# Mutating a nanobody against translation initiation factor IF-1

The target was bacterial translation initiation factor IF-1: MAKEESFKFKAKVIDCLPGANFKVKLEDNGAIVNGVISGKIRKNNIKILMDDLVEIEISPYDLSKGRITFRYK

The starting binder was this nanobody, numbered sequentially along its chain: QVQLQESGGGLVQAGGSLRLSCAASGSISSDYIAGWYRQAPGKEREFVAAIFSGRLTLYADSVKGRFTISRDNAKNTVYLQMNSLKPEDTAVYYCAVIPLDDGGQQYWGQGTQVTVSS

Every structure here was predicted, and every effect on binding was computed from those structures rather than measured.

1. We begin with G104->S, which was predicted to make the binder bind no differently. In CDR3, the glycine only grazed target S64, and the serine did the same, so its hydroxyl appeared to add little. The starting design remained the template, the best so far and the basis for the next variant.

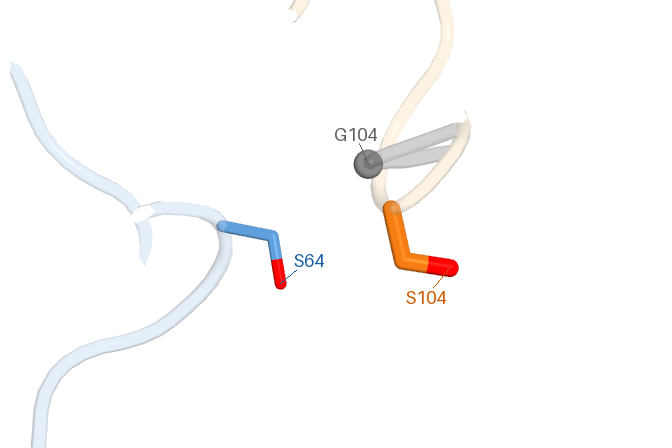
G104->S beside target S64, with the old residue in gray, the new one in orange and the target in blue. These views use one predicted model apiece and draw its polar contacts as dashes; only those that persist from model to model count as bonds in the text.

2. Against the template, the predicted hold of the S53->Q and G54->S variant was neither firmer nor looser. In CDR2, Q53 gave up the serine's hydrogen bond to the backbone of target I32, while S54 settled against target A31, which the glycine had only brushed. Loss and gain may have cancelled, and neither mutation was kept.

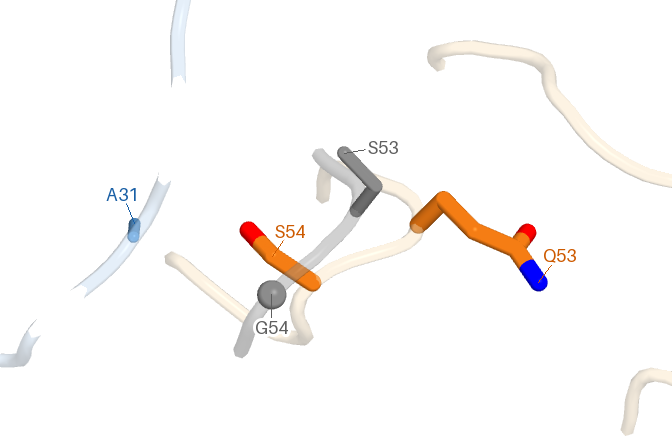
S53->Q and G54->S near target A31, with the old binder laid onto the new pose.

3. With A50->I and L56->I, both in CDR2, the computed strength of binding shrank. I50 lay against target P60 and L63, where alanine had scarcely reached L63. I56 kept the leucine's contacts with target F9 and N29 but lost A31. That loss may have outweighed the gain, and the pair was dropped.

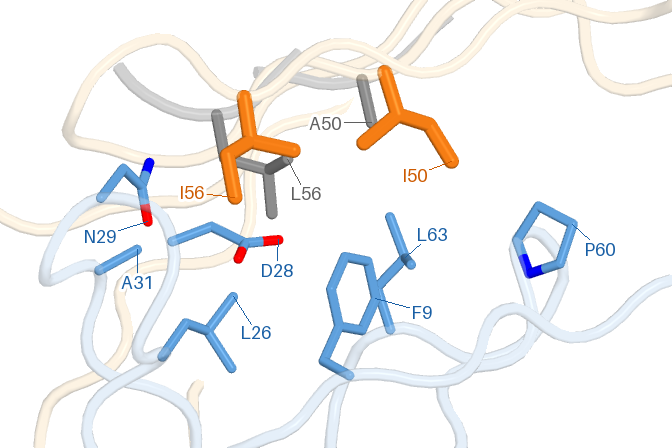
A50->I and L56->I among target residues including F9, N29, A31, P60 and L63.

4. A50->L on its own left predicted binding about the same. The leucine also reached target P60 and L63, but other contacts shifted: binder F52 gained target A31, for instance, while binder L56 lost it. The extra nonpolar contact brought no clear net benefit, and the template stood.

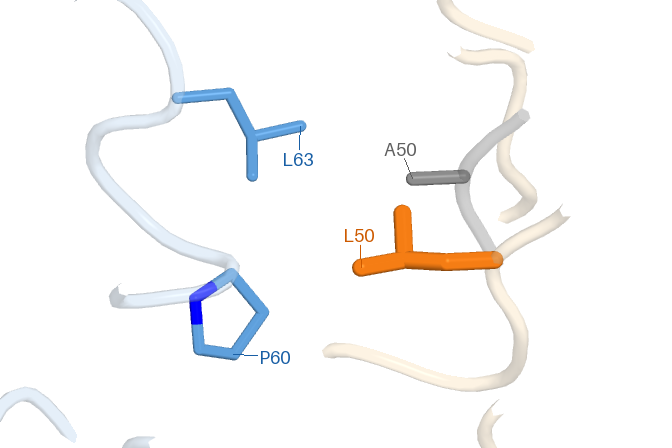
A50->L with target P60 and L63.

5. The I98->T variant had a looser modelled hold than the template and was set aside. This CDR3 isoleucine had rested on target L63 and S64, whereas threonine kept only S64. A plausible reading is that a polar hydroxyl was a poor match for the target's nonpolar leucine.

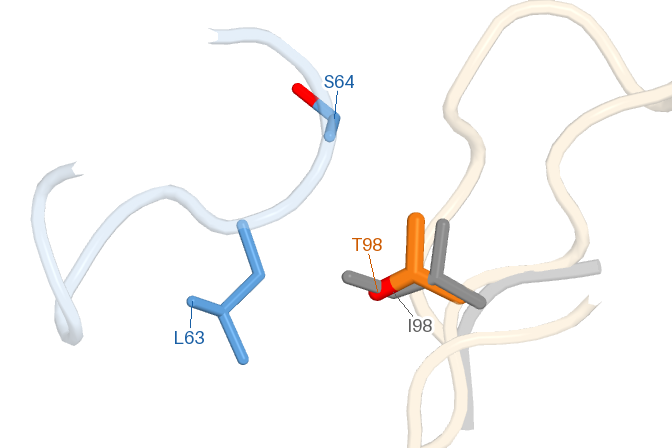
I98->T with target L63 and S64.

6. With S53->T, L58->I and D102->A, the expected strength of binding persisted. Threonine, which shares serine's hydroxyl, preserved the hydrogen bond to the backbone of target I32. Framework residue 58 still leaned on target F7, and CDR3 residue 102 had no lasting target contact in either form. The template did not change.

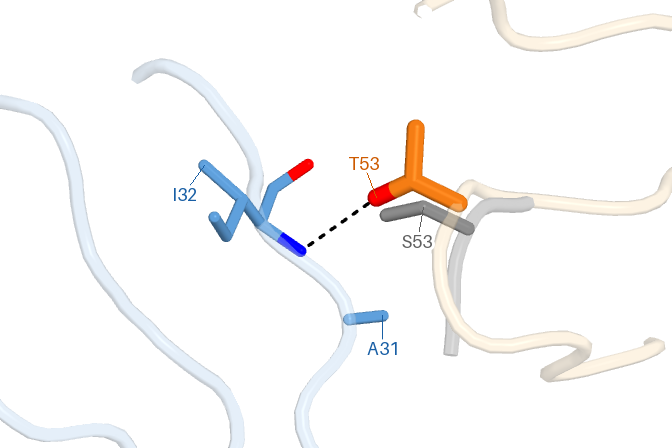
S53->T with target A31 and I32.

7. Together, S53->G, G54->V and L100->M were predicted to make the binder bind worse. In the template, S53 bonded to the backbone of target I32, G54 skimmed target N29 to A31, and L100 in CDR3 lightly touched target I32 and N34. The variant could not be placed reliably on the target, so no new contacts explained the decline, and it was discarded.

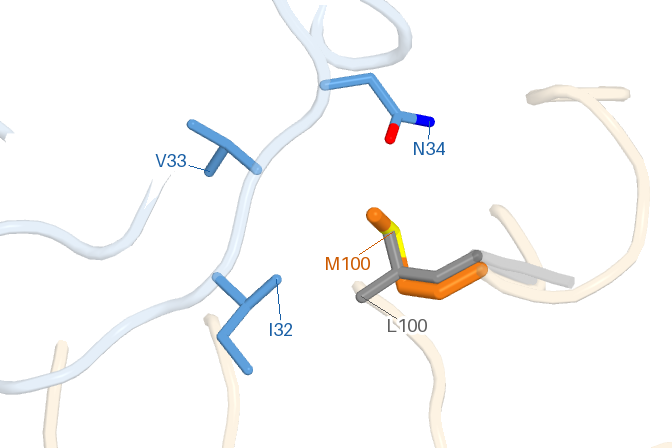
L100->M near target I32, V33 and N34, with the variant laid onto the template's pose.

8. For A50->V with S53->G, the computed hold was looser than the template's, and again the pose was uncertain. Alanine had offered only a faint touch on target L63, but serine had supplied the bond to target I32. This rejected variant shared G53 with the previous one, suggesting a cost from the missing hydroxyl combined with a floppier loop, though the glycine was never tested alone.

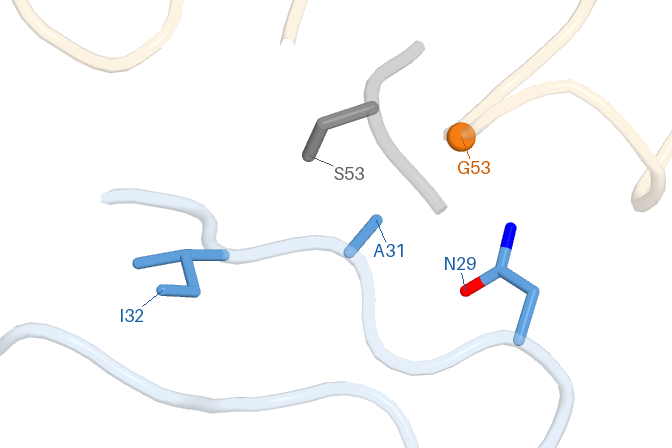
S53->G with target N29, A31 and I32.

9. With L58->G and L100->D, predicted binding strength shrank sharply, and no dependable pose emerged. Glycine removed the side chain that had covered target F7, and aspartate put a charge where leucine had grazed target I32 and N34. Either could have done the damage, and neither was kept.

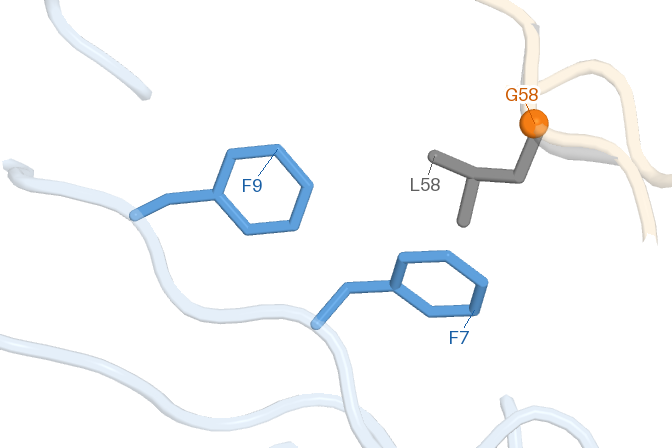
L58->G near target F7 and F9, with the variant laid onto the template's pose.

10. The combination of L56->F, I98->A and G104->S made the binder bind better in the prediction. F56 retained target F9, N29 and A31 and added L26, as a larger ring might in a mostly nonpolar patch. A98, small but still nonpolar, kept target L63 and S64, while S104 only brushed S64. The pose also shifted, and binder L100 gained contact with target I32 and a backbone hydrogen bond to target N34. No single mutation could be credited, and all three entered the new template.

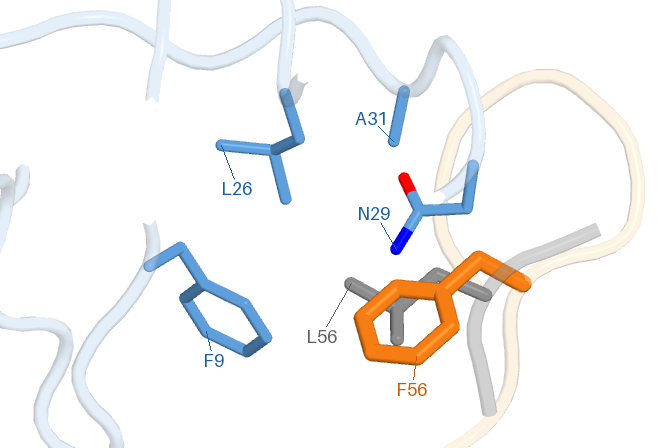
L56->F with target F9, L26, N29 and A31.

11. Against this template, the modelled hold of the I33->L and F52->D variant was far looser. In CDR1, residue 33 kept target L63 but traded target V33 for target I58. In CDR2, F52 had covered target A31 and V33, whereas D52 lay against target F7 in a shifted pose. Binder S53 lost its hydrogen bond, and binder F56 left target F9 and N29. A charge on this nonpolar surface was a likely cause, and both mutations were dropped.

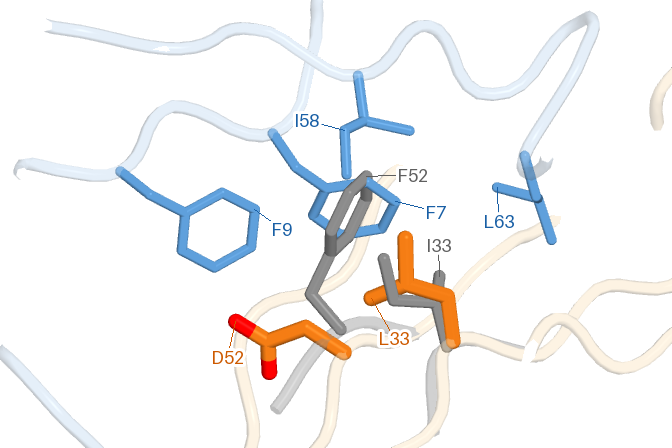
I33->L and F52->D with target F7, F9, I58 and L63, the old binder laid onto the new pose.

12. When A50->L was tried on the current template, the computed strength of binding grew. Alanine had contacted target L63, and leucine spanned both P60 and L63. Binder F47 also gained target F7, and binder Q106 gained target L63. The same mutation had been neutral in variant 4, so its value apparently depended on the mutations or pose inherited from variant 10. L50 joined the template.

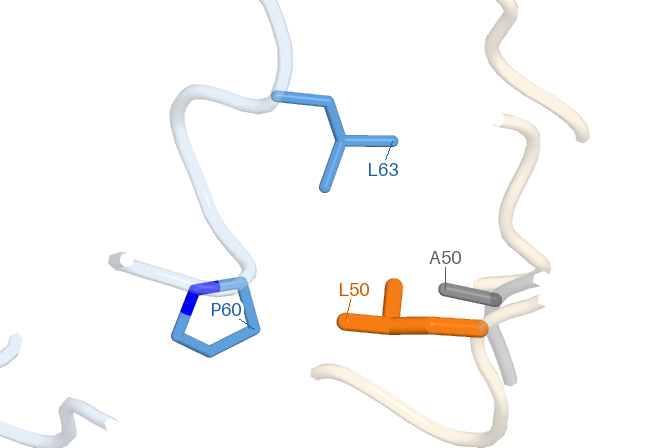
A50->L beside target P60 and L63.

13. F52->Y was predicted to make the binder bind far worse. The ring still met target A31 and V33 but lost target I58. Binder S53 also lost its bond to target I32, and binder I33 parted from target V33. The only addition was a hydroxyl, which suggests that this site had little tolerance for a polar group. The template kept phenylalanine.

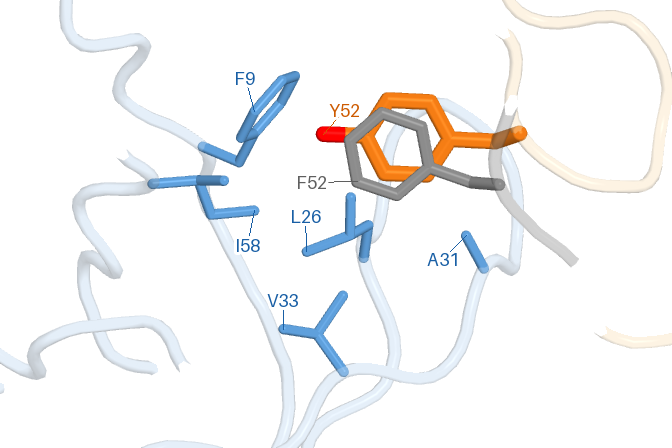
F52->Y among target F9, L26, A31, V33 and I58.

14. With S53->T, L58->F and Q106->L, the expected hold was far looser than the template's. T53 merely grazed target A31, without the bond to I32. F58 reached target F9 as well as F7, while binder F56 lost target L26, possibly through crowding. In CDR3, L106 still touched target L63 but could not make glutamine's hydrogen bond to its backbone. The blame could not be divided, and none was retained.

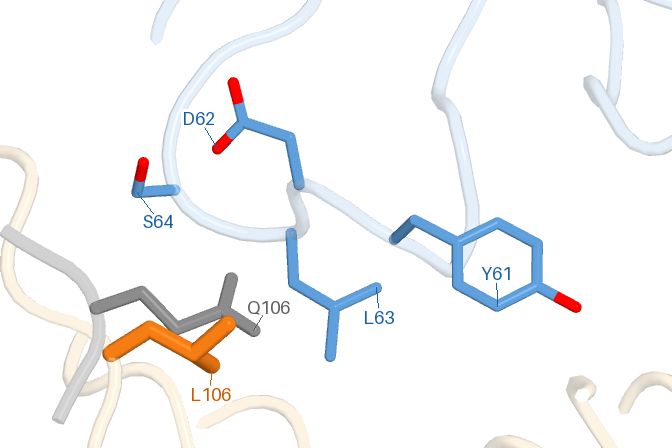
Q106->L with target Y61, D62, L63 and S64.

15. For the L58->I and D102->A variant, predicted binding strength grew. The new isoleucine sat on target F7 as leucine had. A102 just reached target L17, where aspartate had found no steady partner, and binder F56 lost target L26. These contacts did not explain the gain. Both mutations were carried into the template.

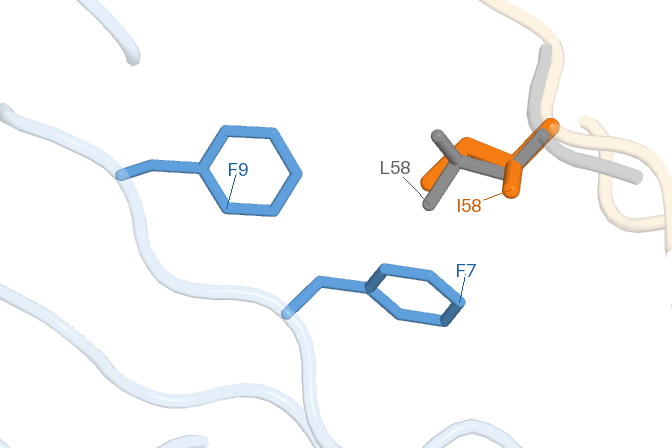
L58->I with target F7 and F9.

16. S53->T, now alone, made no real difference to computed binding. Either side chain offered a hydroxyl to the backbone of target I32, so the added methyl seemed to be tolerated. Serine stayed in the template.

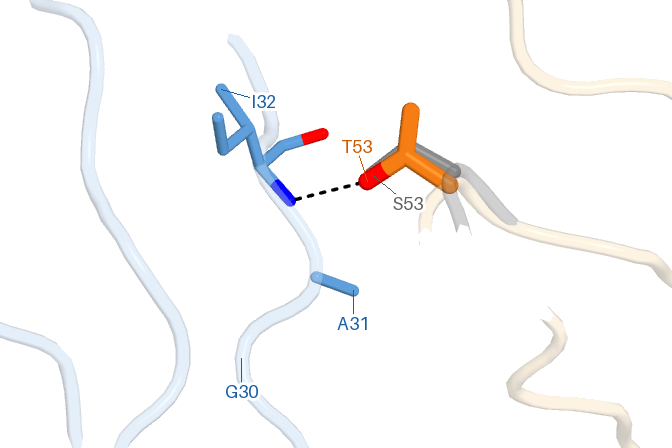
S53->T with target G30, A31 and I32.

17. The R55->D variant's predicted hold was neither firmer nor looser than the template's. Neither residue at this CDR2 position engaged the target consistently, which probably explains why reversing the charge mattered so little. The mutation was not adopted.

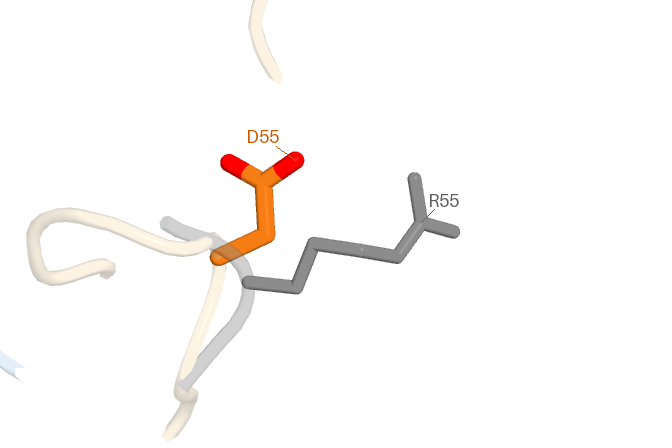
R55->D, with no target residue close enough to be drawn.

18. With P99->T and D101->S in CDR3, the modelled strength of binding shrank. Residue 99 only skimmed target N34 before and after. S101 turned a similarly faint touch into a backbone hydrogen bond to N34, and binder S104 gained a bond to the backbone of target S64. Those gains did not account for the decline, although losing proline may have loosened the loop. The template was left as it was.

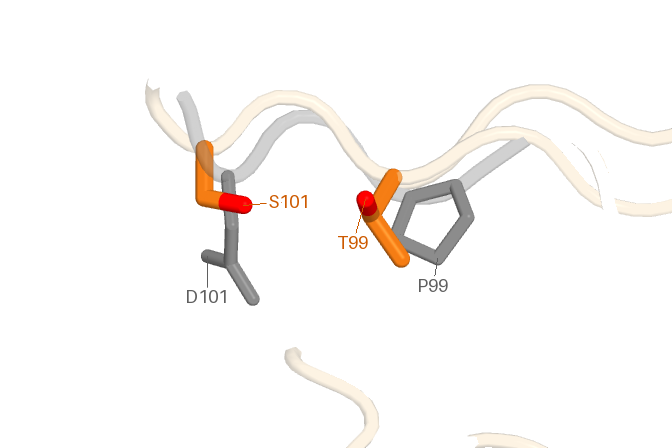
P99->T and D101->S, with no target residue near enough to be drawn.

The best design overall was variant 15, which carried A50->L, L56->F, L58->I, I98->A, D102->A and G104->S and was predicted to bind far better than the start, with a confidently modelled interface. Its sequence was: QVQLQESGGGLVQAGGSLRLSCAASGSISSDYIAGWYRQAPGKEREFVALIFSGRFTIYADSVKGRFTISRDNAKNTVYLQMNSLKPEDTAVYYCAVAPLDAGSQQYWGQGTQVTVSS

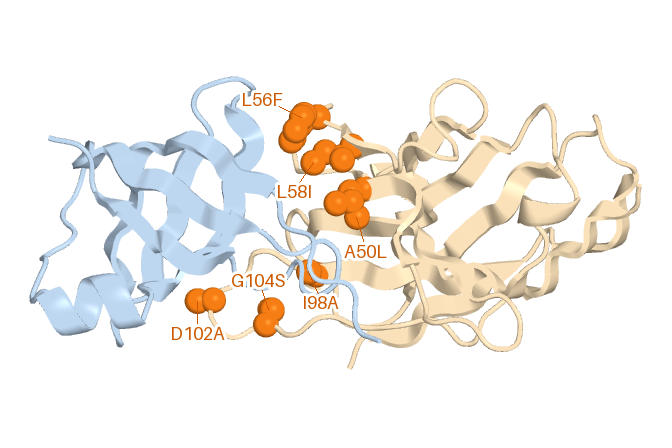
The final complex, with the target in pale blue, the binder in pale orange and the side chains that differ from the start as orange spheres.

So what did this target want from a binder? The predictions favored nonpolar side chains over two surfaces. On the target's strands, binder F52 covered A31 and V33, binder F56 covered F9, A31 and the nearby loop residue N29, and binder I58 rested on F7. Phenylalanine was clearly preferred at 52, while the support for an aromatic at 56 and an aliphatic side chain at 58 came from combined mutations. On the target loop from P60 to S64, the favored set was binder I33, Y37, F47 and L50, with a nonpolar residue at 98, where alanine sufficed.

Hydrogen bonds completed the favored interface. Binder Y37, a small hydroxyl side chain at 53 and Q106 reached the backbone of target P60, I32 and L63, respectively. The binder's own backbone bonded to target Y61 at F47, and to target K23 and N34 at L100.

The predictions argued most directly against tyrosine at binder position 52 and threonine at 98. With less certainty, because other mutations came along, they also disfavored aspartate at 52 or 100, glycine at 53, isoleucine at 56, glycine or phenylalanine at 58, and replacing P99 or Q106.